Student: A tryptophan sits in a loop at this site on YtxJ, the bacillithiol system redox-active protein from Bacillaceae. How does the 83-residue minibinder meet it?

The target: MELLTTKEAFEQAVKNNASLVLLKHSLTCPISSKAKRQFVKFHENHEVPSYIIHIQENRDLSDYVAEYFGIKHESPQVFLIKNGEVIFDASHWNVTAKKLEKVVQ

The starting binder: GEEERNRRRFVRAIRLFLRRARAAGNREAARLFRRLLRRLRREGLSAEFAMAFMSVAAEVQEDDDDEAIAYLEFAYKFSKSLQ

A model of the two together, with the target as the first chain:
Amino acid sequence: MELLTTKEAFEQAVKNNASLVLLKHSLTCPISSKAKRQFVKFHENHEVPSYIIHIQENRDLSDYVAEYFGIKHESPQVFLIKNGEVIFDASHWNVTAKKLEKVVQ
Amino acid sequence: GEEERNRRRFVRAIRLFLRRARAAGNREAARLFRRLLRRLRREGLSAEFAMAFMSVAAEVQEDDDDEAIAYLEFAYKFSKSLQ
């Protein structure tokens, strides 16, 4: 599980992985804390490359991700990306391990 | 109207989470939800109330409880509508 802090690192993560999950995470709210626990739970039970963006520290990157995929920014927000395309995204209280598990295959 | 509908929806949400806390044997969470219900009845709705509700609920929400998640999304949207 890796932190992304630059546009280049994000682009390499998408390019180099046929499948990956990405969490946009805020350190300052209970919704985001719950979402991170769910993301970690998913990661521990699946062999999918997993990445985190800390929104407050990397606002330019967080905005870039929204522009890159054409998906409105939310916080927290998770993406499942396959072959460079977002095939699933969820935000707020809908960021759960079970929702990710339903679509990971 | 709308304020009264929102108040009733928060009452239903709190009662759901209280039921979940009791079923799980979580006496501290049950106490907190009862306190929130009394606060709602005494003081009414506010953004601060919605945030307090979500903070307590986050500690007990199950990831496969879609009804609970729907109430949490409602609370979130309500809190944002007041900002």

Tutor: That is target Trp93, surrounded by the binder's third and fourth helices, while acidic binder residues pair with nearby target lysines. Every structure and outcome here is computed, and none is measured. Each candidate carries edits to the parent, the best binder so far.

Student: What about isoleucine 69 to proline with tyrosine 76 to tryptophan? In helix 4, Ile69 touches target Trp93, and Tyr76 touches target Ile31 and His92.

Tutor: The pair is predicted to weaken binding, and no reliable pose emerges. Proline may distort the helix, but either edit could be responsible.

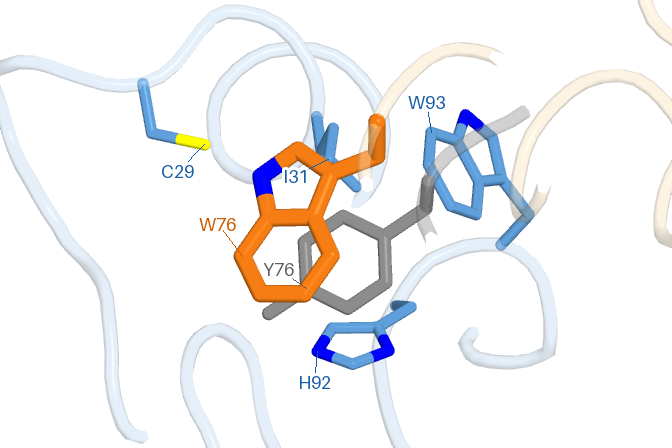
Tyrosine 76 to tryptophan near target Ile31 and His92, with the old side chain gray, the new orange and target residues blue. Dashes in these pictures mark polar contacts in a single prediction; the text counts only contacts that most of the models share.

Student: And isoleucine 69 to alanine alone, at that Trp93 contact?

Tutor: It is predicted to bind worse, with no clear placement. Alanine is probably too short to cover the indole ring.

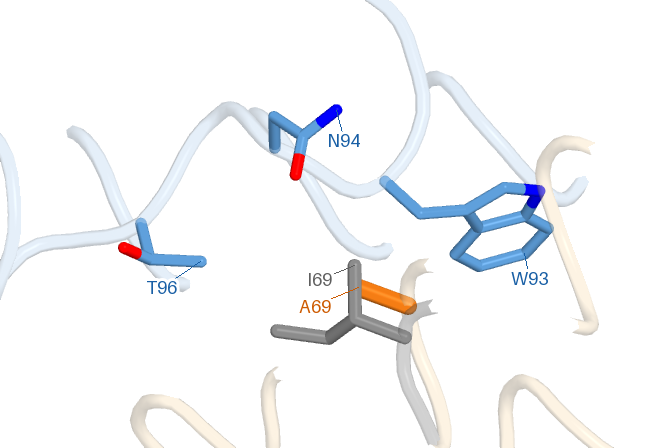
Isoleucine 69 to alanine beside target Trp93.

Student: Suppose isoleucine 69 to alanine comes with glutamate 73 to serine? Glu73, in helix 4, touches target Trp93 and hydrogen-bonds to its backbone.

Tutor: That is computed to be unfavorable. The pose is uncertain, and serine's own effect is unclear.

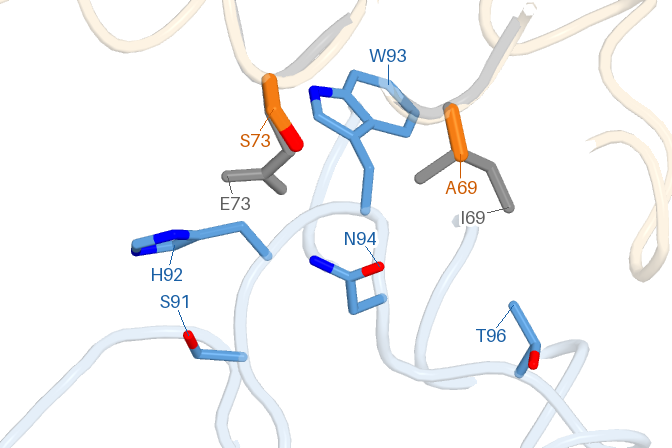
Isoleucine 69 to alanine and glutamate 73 to serine, laid onto the parent's pose near target His92 and Trp93.

Student: Leucine 72 to arginine? Leu72, also in helix 4, lies against target Trp93 and makes a backbone hydrogen bond to it.

Tutor: Predicted binding is essentially unchanged, so the parent stays. Arginine keeps both contacts, its long stem perhaps substituting for leucine, though its charge approaches the positive target Lys34.

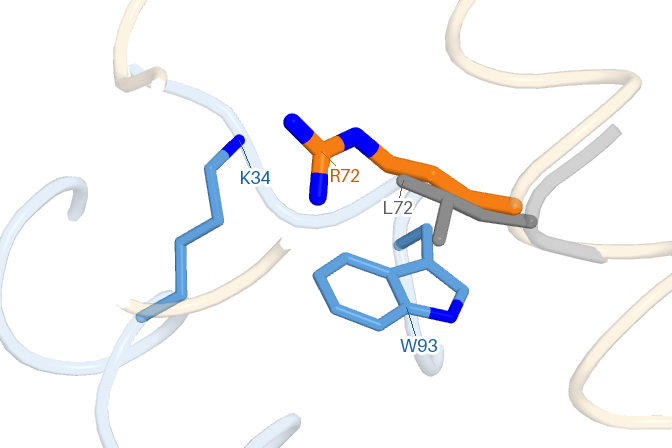
Leucine 72 to arginine near target Lys34 and Trp93.

Student: Take alanine 58 to tyrosine, aspartate 63 to asparagine and aspartate 64 to tryptophan. Ala58 in helix 3 touches target Trp93, and the loop aspartates pair with target Lys41 and Lys98.

Tutor: This candidate is less likely to bind, by the model, and lacks a dependable pose. Crowding or lost salt bridges could explain it.

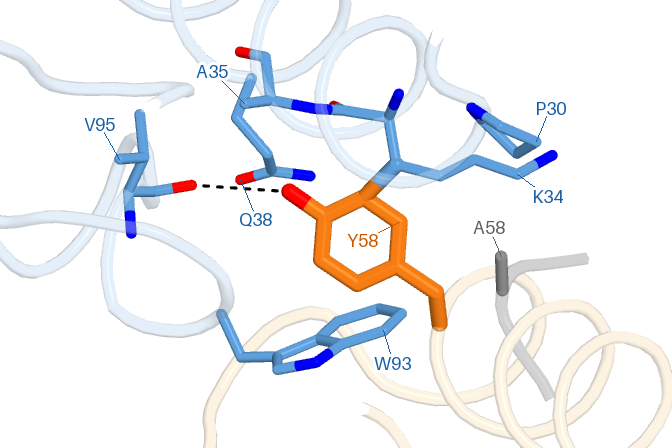
Alanine 58 to tyrosine among target Lys34, Gln38 and Trp93.

Student: What about just alanine 58 to glycine, removing the methyl against Trp93?

Tutor: It is predicted to strengthen binding and becomes the parent. Gly58 makes a backbone hydrogen bond to target Lys34, while binder Glu73 stops packing against Trp93. Losing the methyl may let the helix settle closer.

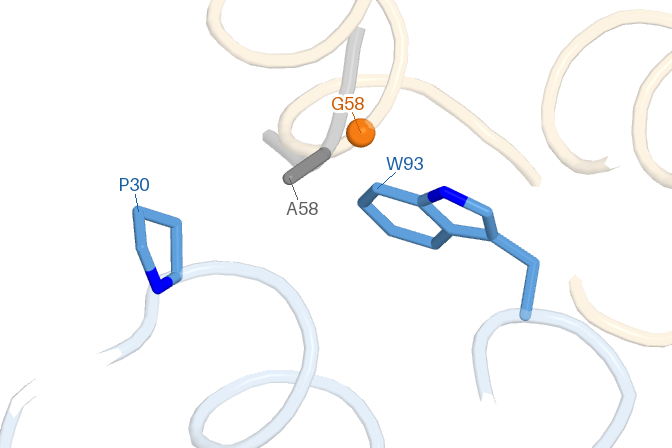
Alanine 58 to glycine near target Pro30 and Trp93.

Student: Leucine 72 to alanine? Leu72 still has both contacts with target Trp93.

Tutor: That is predicted to destabilize the complex greatly. Lost packing might contribute, but without a trustworthy pose the cause stays open.

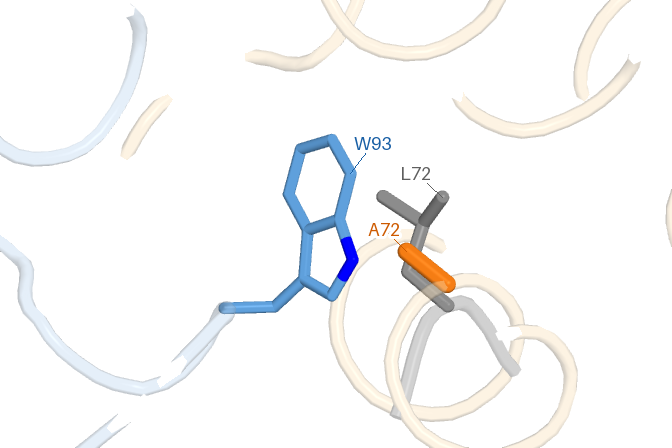
Leucine 72 to alanine beside target Trp93.

Student: Consider glutamate 59 to alanine, aspartate 63 to leucine and leucine 72 to glutamate. On the target, helix 3's Glu59 grazes Arg37, Asp63 pairs with Lys41 and touches Gln38 and Thr96, and Leu72 meets Trp93.

Tutor: The candidate is predicted to bind far worse, with no settled pose. Removing a salt bridge and placing an acid against the indole are both plausible costs.

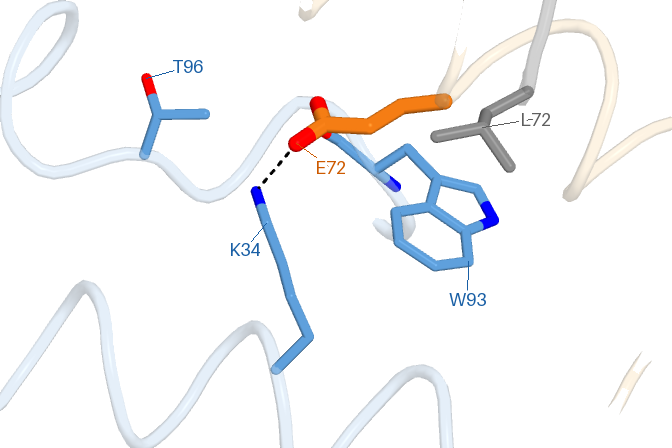
Leucine 72 to glutamate near target Lys34, Trp93 and Thr96.

Student: Methionine 54 to isoleucine? Met54 rests on target Trp93 from helix 3.

Tutor: The edit is computed to be unfavorable, leaving the placement uncertain. Isoleucine branches near the backbone and may fit less well than a longer, flexible chain.

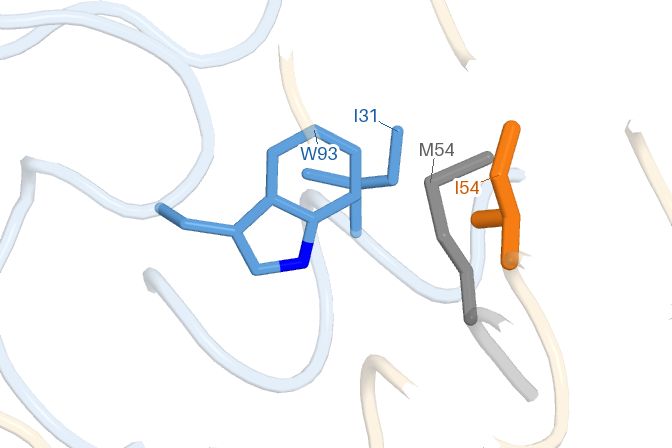
Methionine 54 to isoleucine near target Ile31 and Trp93.

Student: And methionine 54 to glutamine at that same contact, with aspartate 66 to glutamate? Asp66, in helix 4, currently has no consistent partner.

Tutor: Together they are predicted to stabilize the complex greatly, and both carry forward. Gln54 packs against target Trp93 and hydrogen-bonds to it, and Glu66 pairs with target Lys99 and Lys102, though binder Leu72 loses its backbone bond. The added polar bond, the acid's longer reach or both may be responsible.

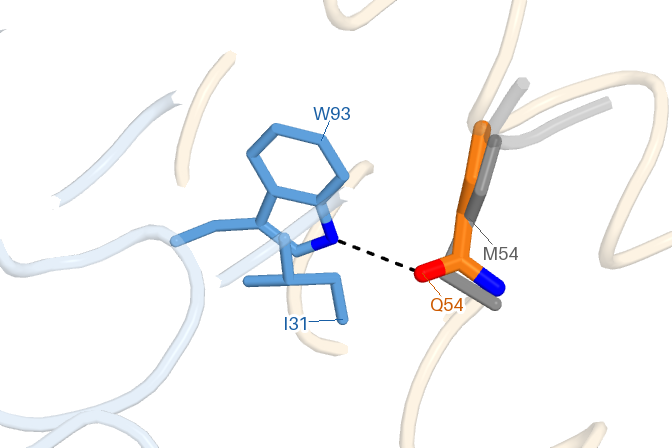
Methionine 54 to glutamine near target Ile31 and Trp93.

Student: What of glutamine 54 to isoleucine with glutamate 73 to leucine? Gln54 bonds to target Trp93, and Glu73 to target His92 and the Trp93 backbone.

Tutor: By the model, this is far less likely to bind. No convincing pose appears, perhaps because neither hydrocarbon side chain can make those hydrogen bonds.

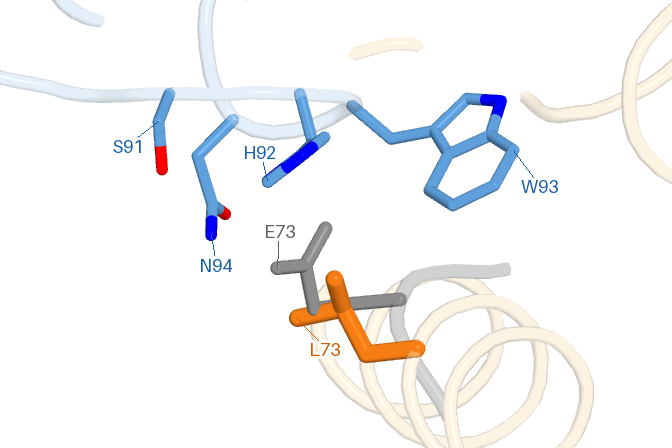
Glutamate 73 to leucine beside target His92 and Trp93.

Student: Glycine 58 to alanine, where the backbone bonds to target Lys34?

Tutor: The reversal is predicted to weaken binding. Yet Ala58 keeps that bond and touches Trp93, and binder Gln61 gains a hydrogen bond to Lys34, so the contacts don't explain the result.

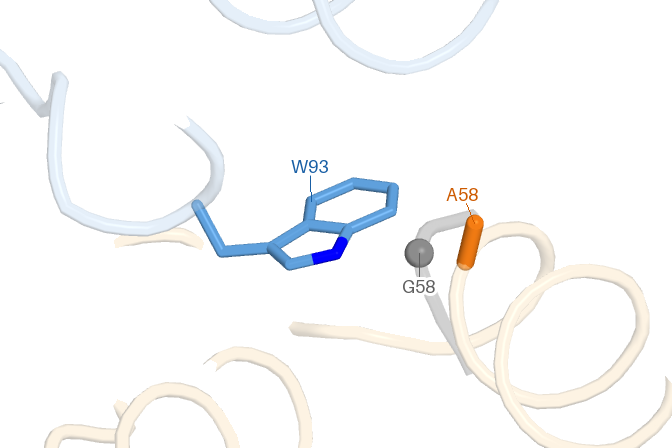
Glycine 58 to alanine beside target Trp93.

Student: How about serine 55 to arginine with glutamine 61 to valine? Ser55 in helix 3 has no regular contact, and Gln61 in the loop makes a backbone hydrogen bond to target Lys34.

Tutor: This candidate is predicted to bind better and becomes the parent. Arg55 finds no lasting partner and Val61 only brushes Lys34, leaving the reason unclear.

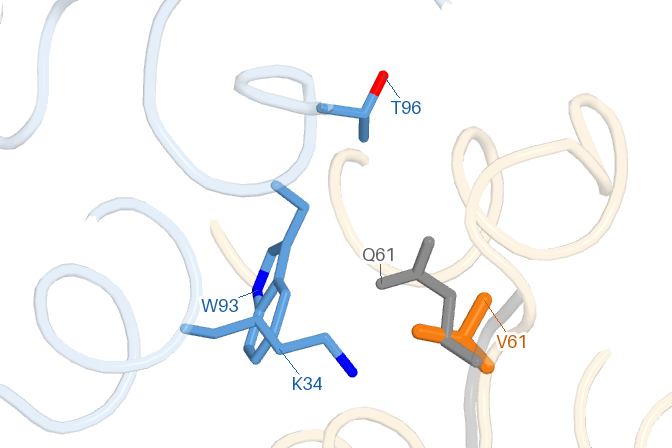
Glutamine 61 to valine near target Lys34, Trp93 and Thr96.

Student: Glutamate 73 to histidine with tyrosine 76 to asparagine? Both old residues touch and hydrogen-bond to target His92. Glu73 also holds the Trp93 backbone, and Tyr76 meets target Ile31.

Tutor: They are computed to be strongly unfavorable, with no reliable pose. Together they probably disrupt the bonding around His92.

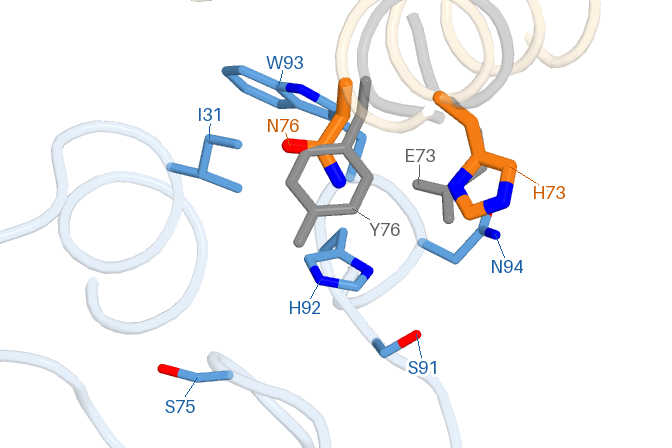
Glutamate 73 to histidine and tyrosine 76 to asparagine near target Ile31, His92 and Trp93.

Student: Serine 79 to tryptophan? Ser79, in helix 4, has no steady contact.

Tutor: Predicted binding hardly moves, and the parent stays. Trp79 finds no stable partner either, and binder Tyr76 loses its hydrogen bond to target His92.

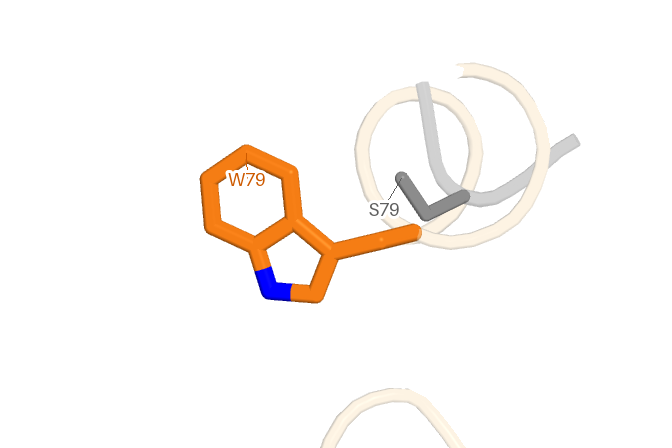
Serine 79 to tryptophan, with no target residue close enough to draw.

Student: And aspartate 63 to histidine with isoleucine 69 to glutamine? Asp63 pairs with target Lys41, and Ile69 lies against target Trp93 and Asn94.

Tutor: That is predicted to weaken binding sharply. The pose is unresolved, but losing both a charge pair and a nonpolar contact is a reasonable explanation.

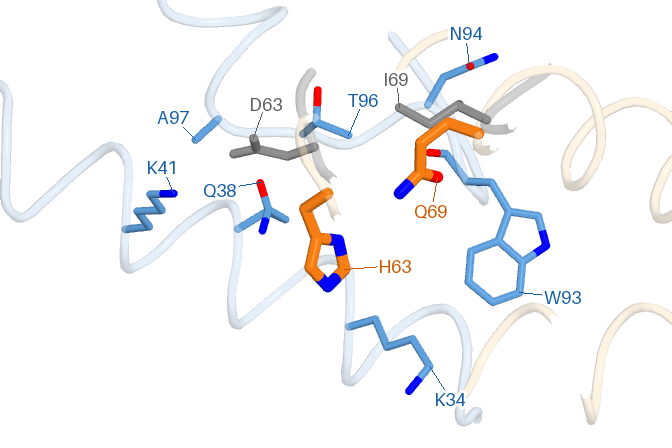
Aspartate 63 to histidine and isoleucine 69 to glutamine near target Lys41, Trp93 and Asn94.

Student: Take valine 11 to alanine, glycine 58 to alanine and leucine 72 to glycine. Val11 in helix 1 has no regular target contact, Gly58 bonds to target Lys34, and Leu72 touches Trp93.

Tutor: The prediction is about level, so none carries forward. Gly72 makes a backbone hydrogen bond to Trp93, while Ala58 touches Lys34 and Trp93 and makes a backbone bond to target Arg37. Binder Ala57 and Val61 gain packing as Ile69 and Tyr76 lose some, so the effects may cancel.

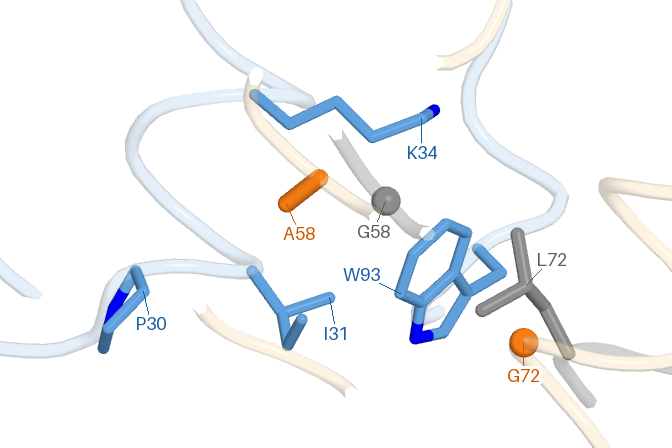
Glycine 58 to alanine and leucine 72 to glycine near target Lys34 and Trp93.

Student: What about glycine 1 to serine, leucine 72 to glycine and serine 79 to tryptophan? Of these, only Leu72 consistently touches the target, at Trp93.

Tutor: This is more likely to bind, by the model, and becomes the parent. Gly72 makes its backbone bond to Trp93, which binder Ala57 and Val61 now touch. Binder Trp79 and Gln54 meet target Pro30, terminal Ser1 stays unengaged, and Glu66 loses target Lys102. Glycine may allow a closer fit that brings Trp79 within reach, but no edit earns sole credit.

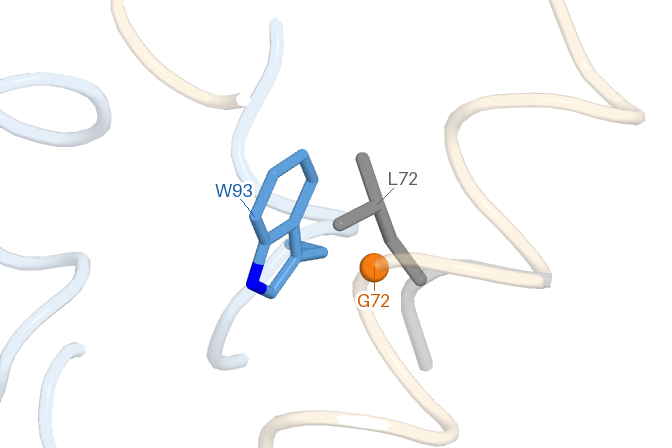
Leucine 72 to glycine beside target Trp93.

Student: Methionine 51 to isoleucine with glutamate 73 to methionine? Met51 in helix 3 skims target Pro30, and Glu73 still bonds to target His92 and the Trp93 backbone.

Tutor: The pair is predicted to destabilize the complex severely. Ile51 still skims Pro30. Met73 touches His92 and Trp93 without hydrogen bonds, and binder Tyr76 loses its bond to the backbone of target Ser75. Packing apparently cannot replace those polar contacts, though neither edit is isolated.

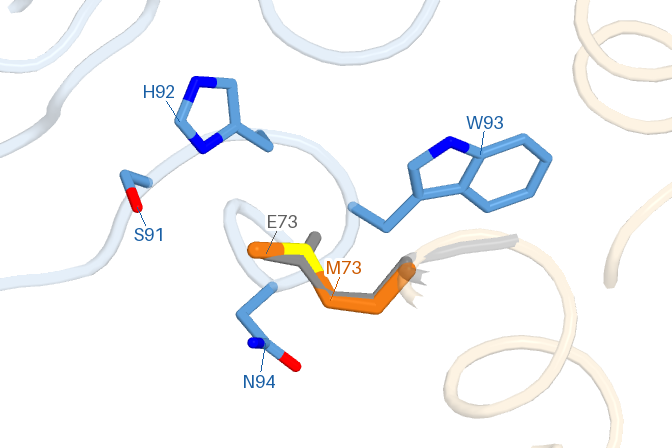
Glutamate 73 to methionine beside target His92 and Trp93.

Student: Which design is best overall?

Tutor: The current parent, with Ser1, Gln54, Arg55, Gly58, Val61, Glu66, Gly72 and Trp79. It is predicted to bind far better than the start, with a confidently modelled interface.

Its sequence: SEEERNRRRFVRAIRLFLRRARAAGNREAARLFRRLLRRLRREGLSAEFAMAFQRVAGEVVEDDDEEAIAYGEFAYKFWKSLQ

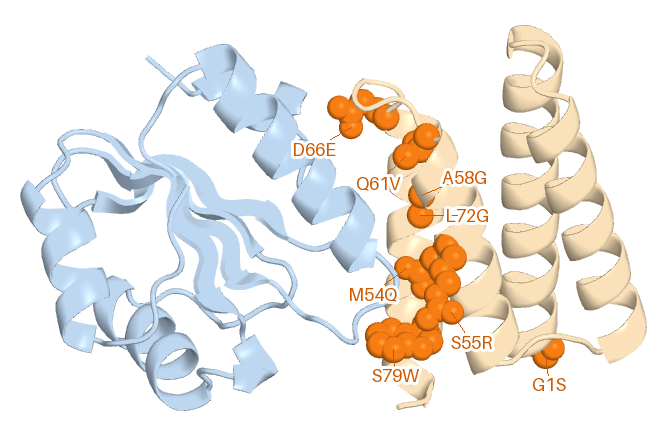
The final complex, with the target pale blue, the binder pale orange and side chains that differ from the start as orange spheres.

Student: So what does this target want from a binder?

Tutor: The predictions favor enclosing target Trp93 with nonpolar Ala57, Val61 and Ile69 and a hydrogen-bonding Gln54. They favor glycine at binder position 58, and at 72 in a design where Trp79 reaches target Pro30. Binder Glu73 supplies hydrogen bonds to target His92 and the Trp93 backbone, with aromatic Tyr76 against target Cys29 and His92. Acids at binder positions 59, 63, 64 and 66 match target Arg37, Lys41, Lys98 and Lys99.

In the binder, the predictions disfavor isoleucine at 54 and alanine at 58, 69 or 72. They also argue against replacing Asp63, Glu73 or Tyr76, though that evidence comes only from combined edits.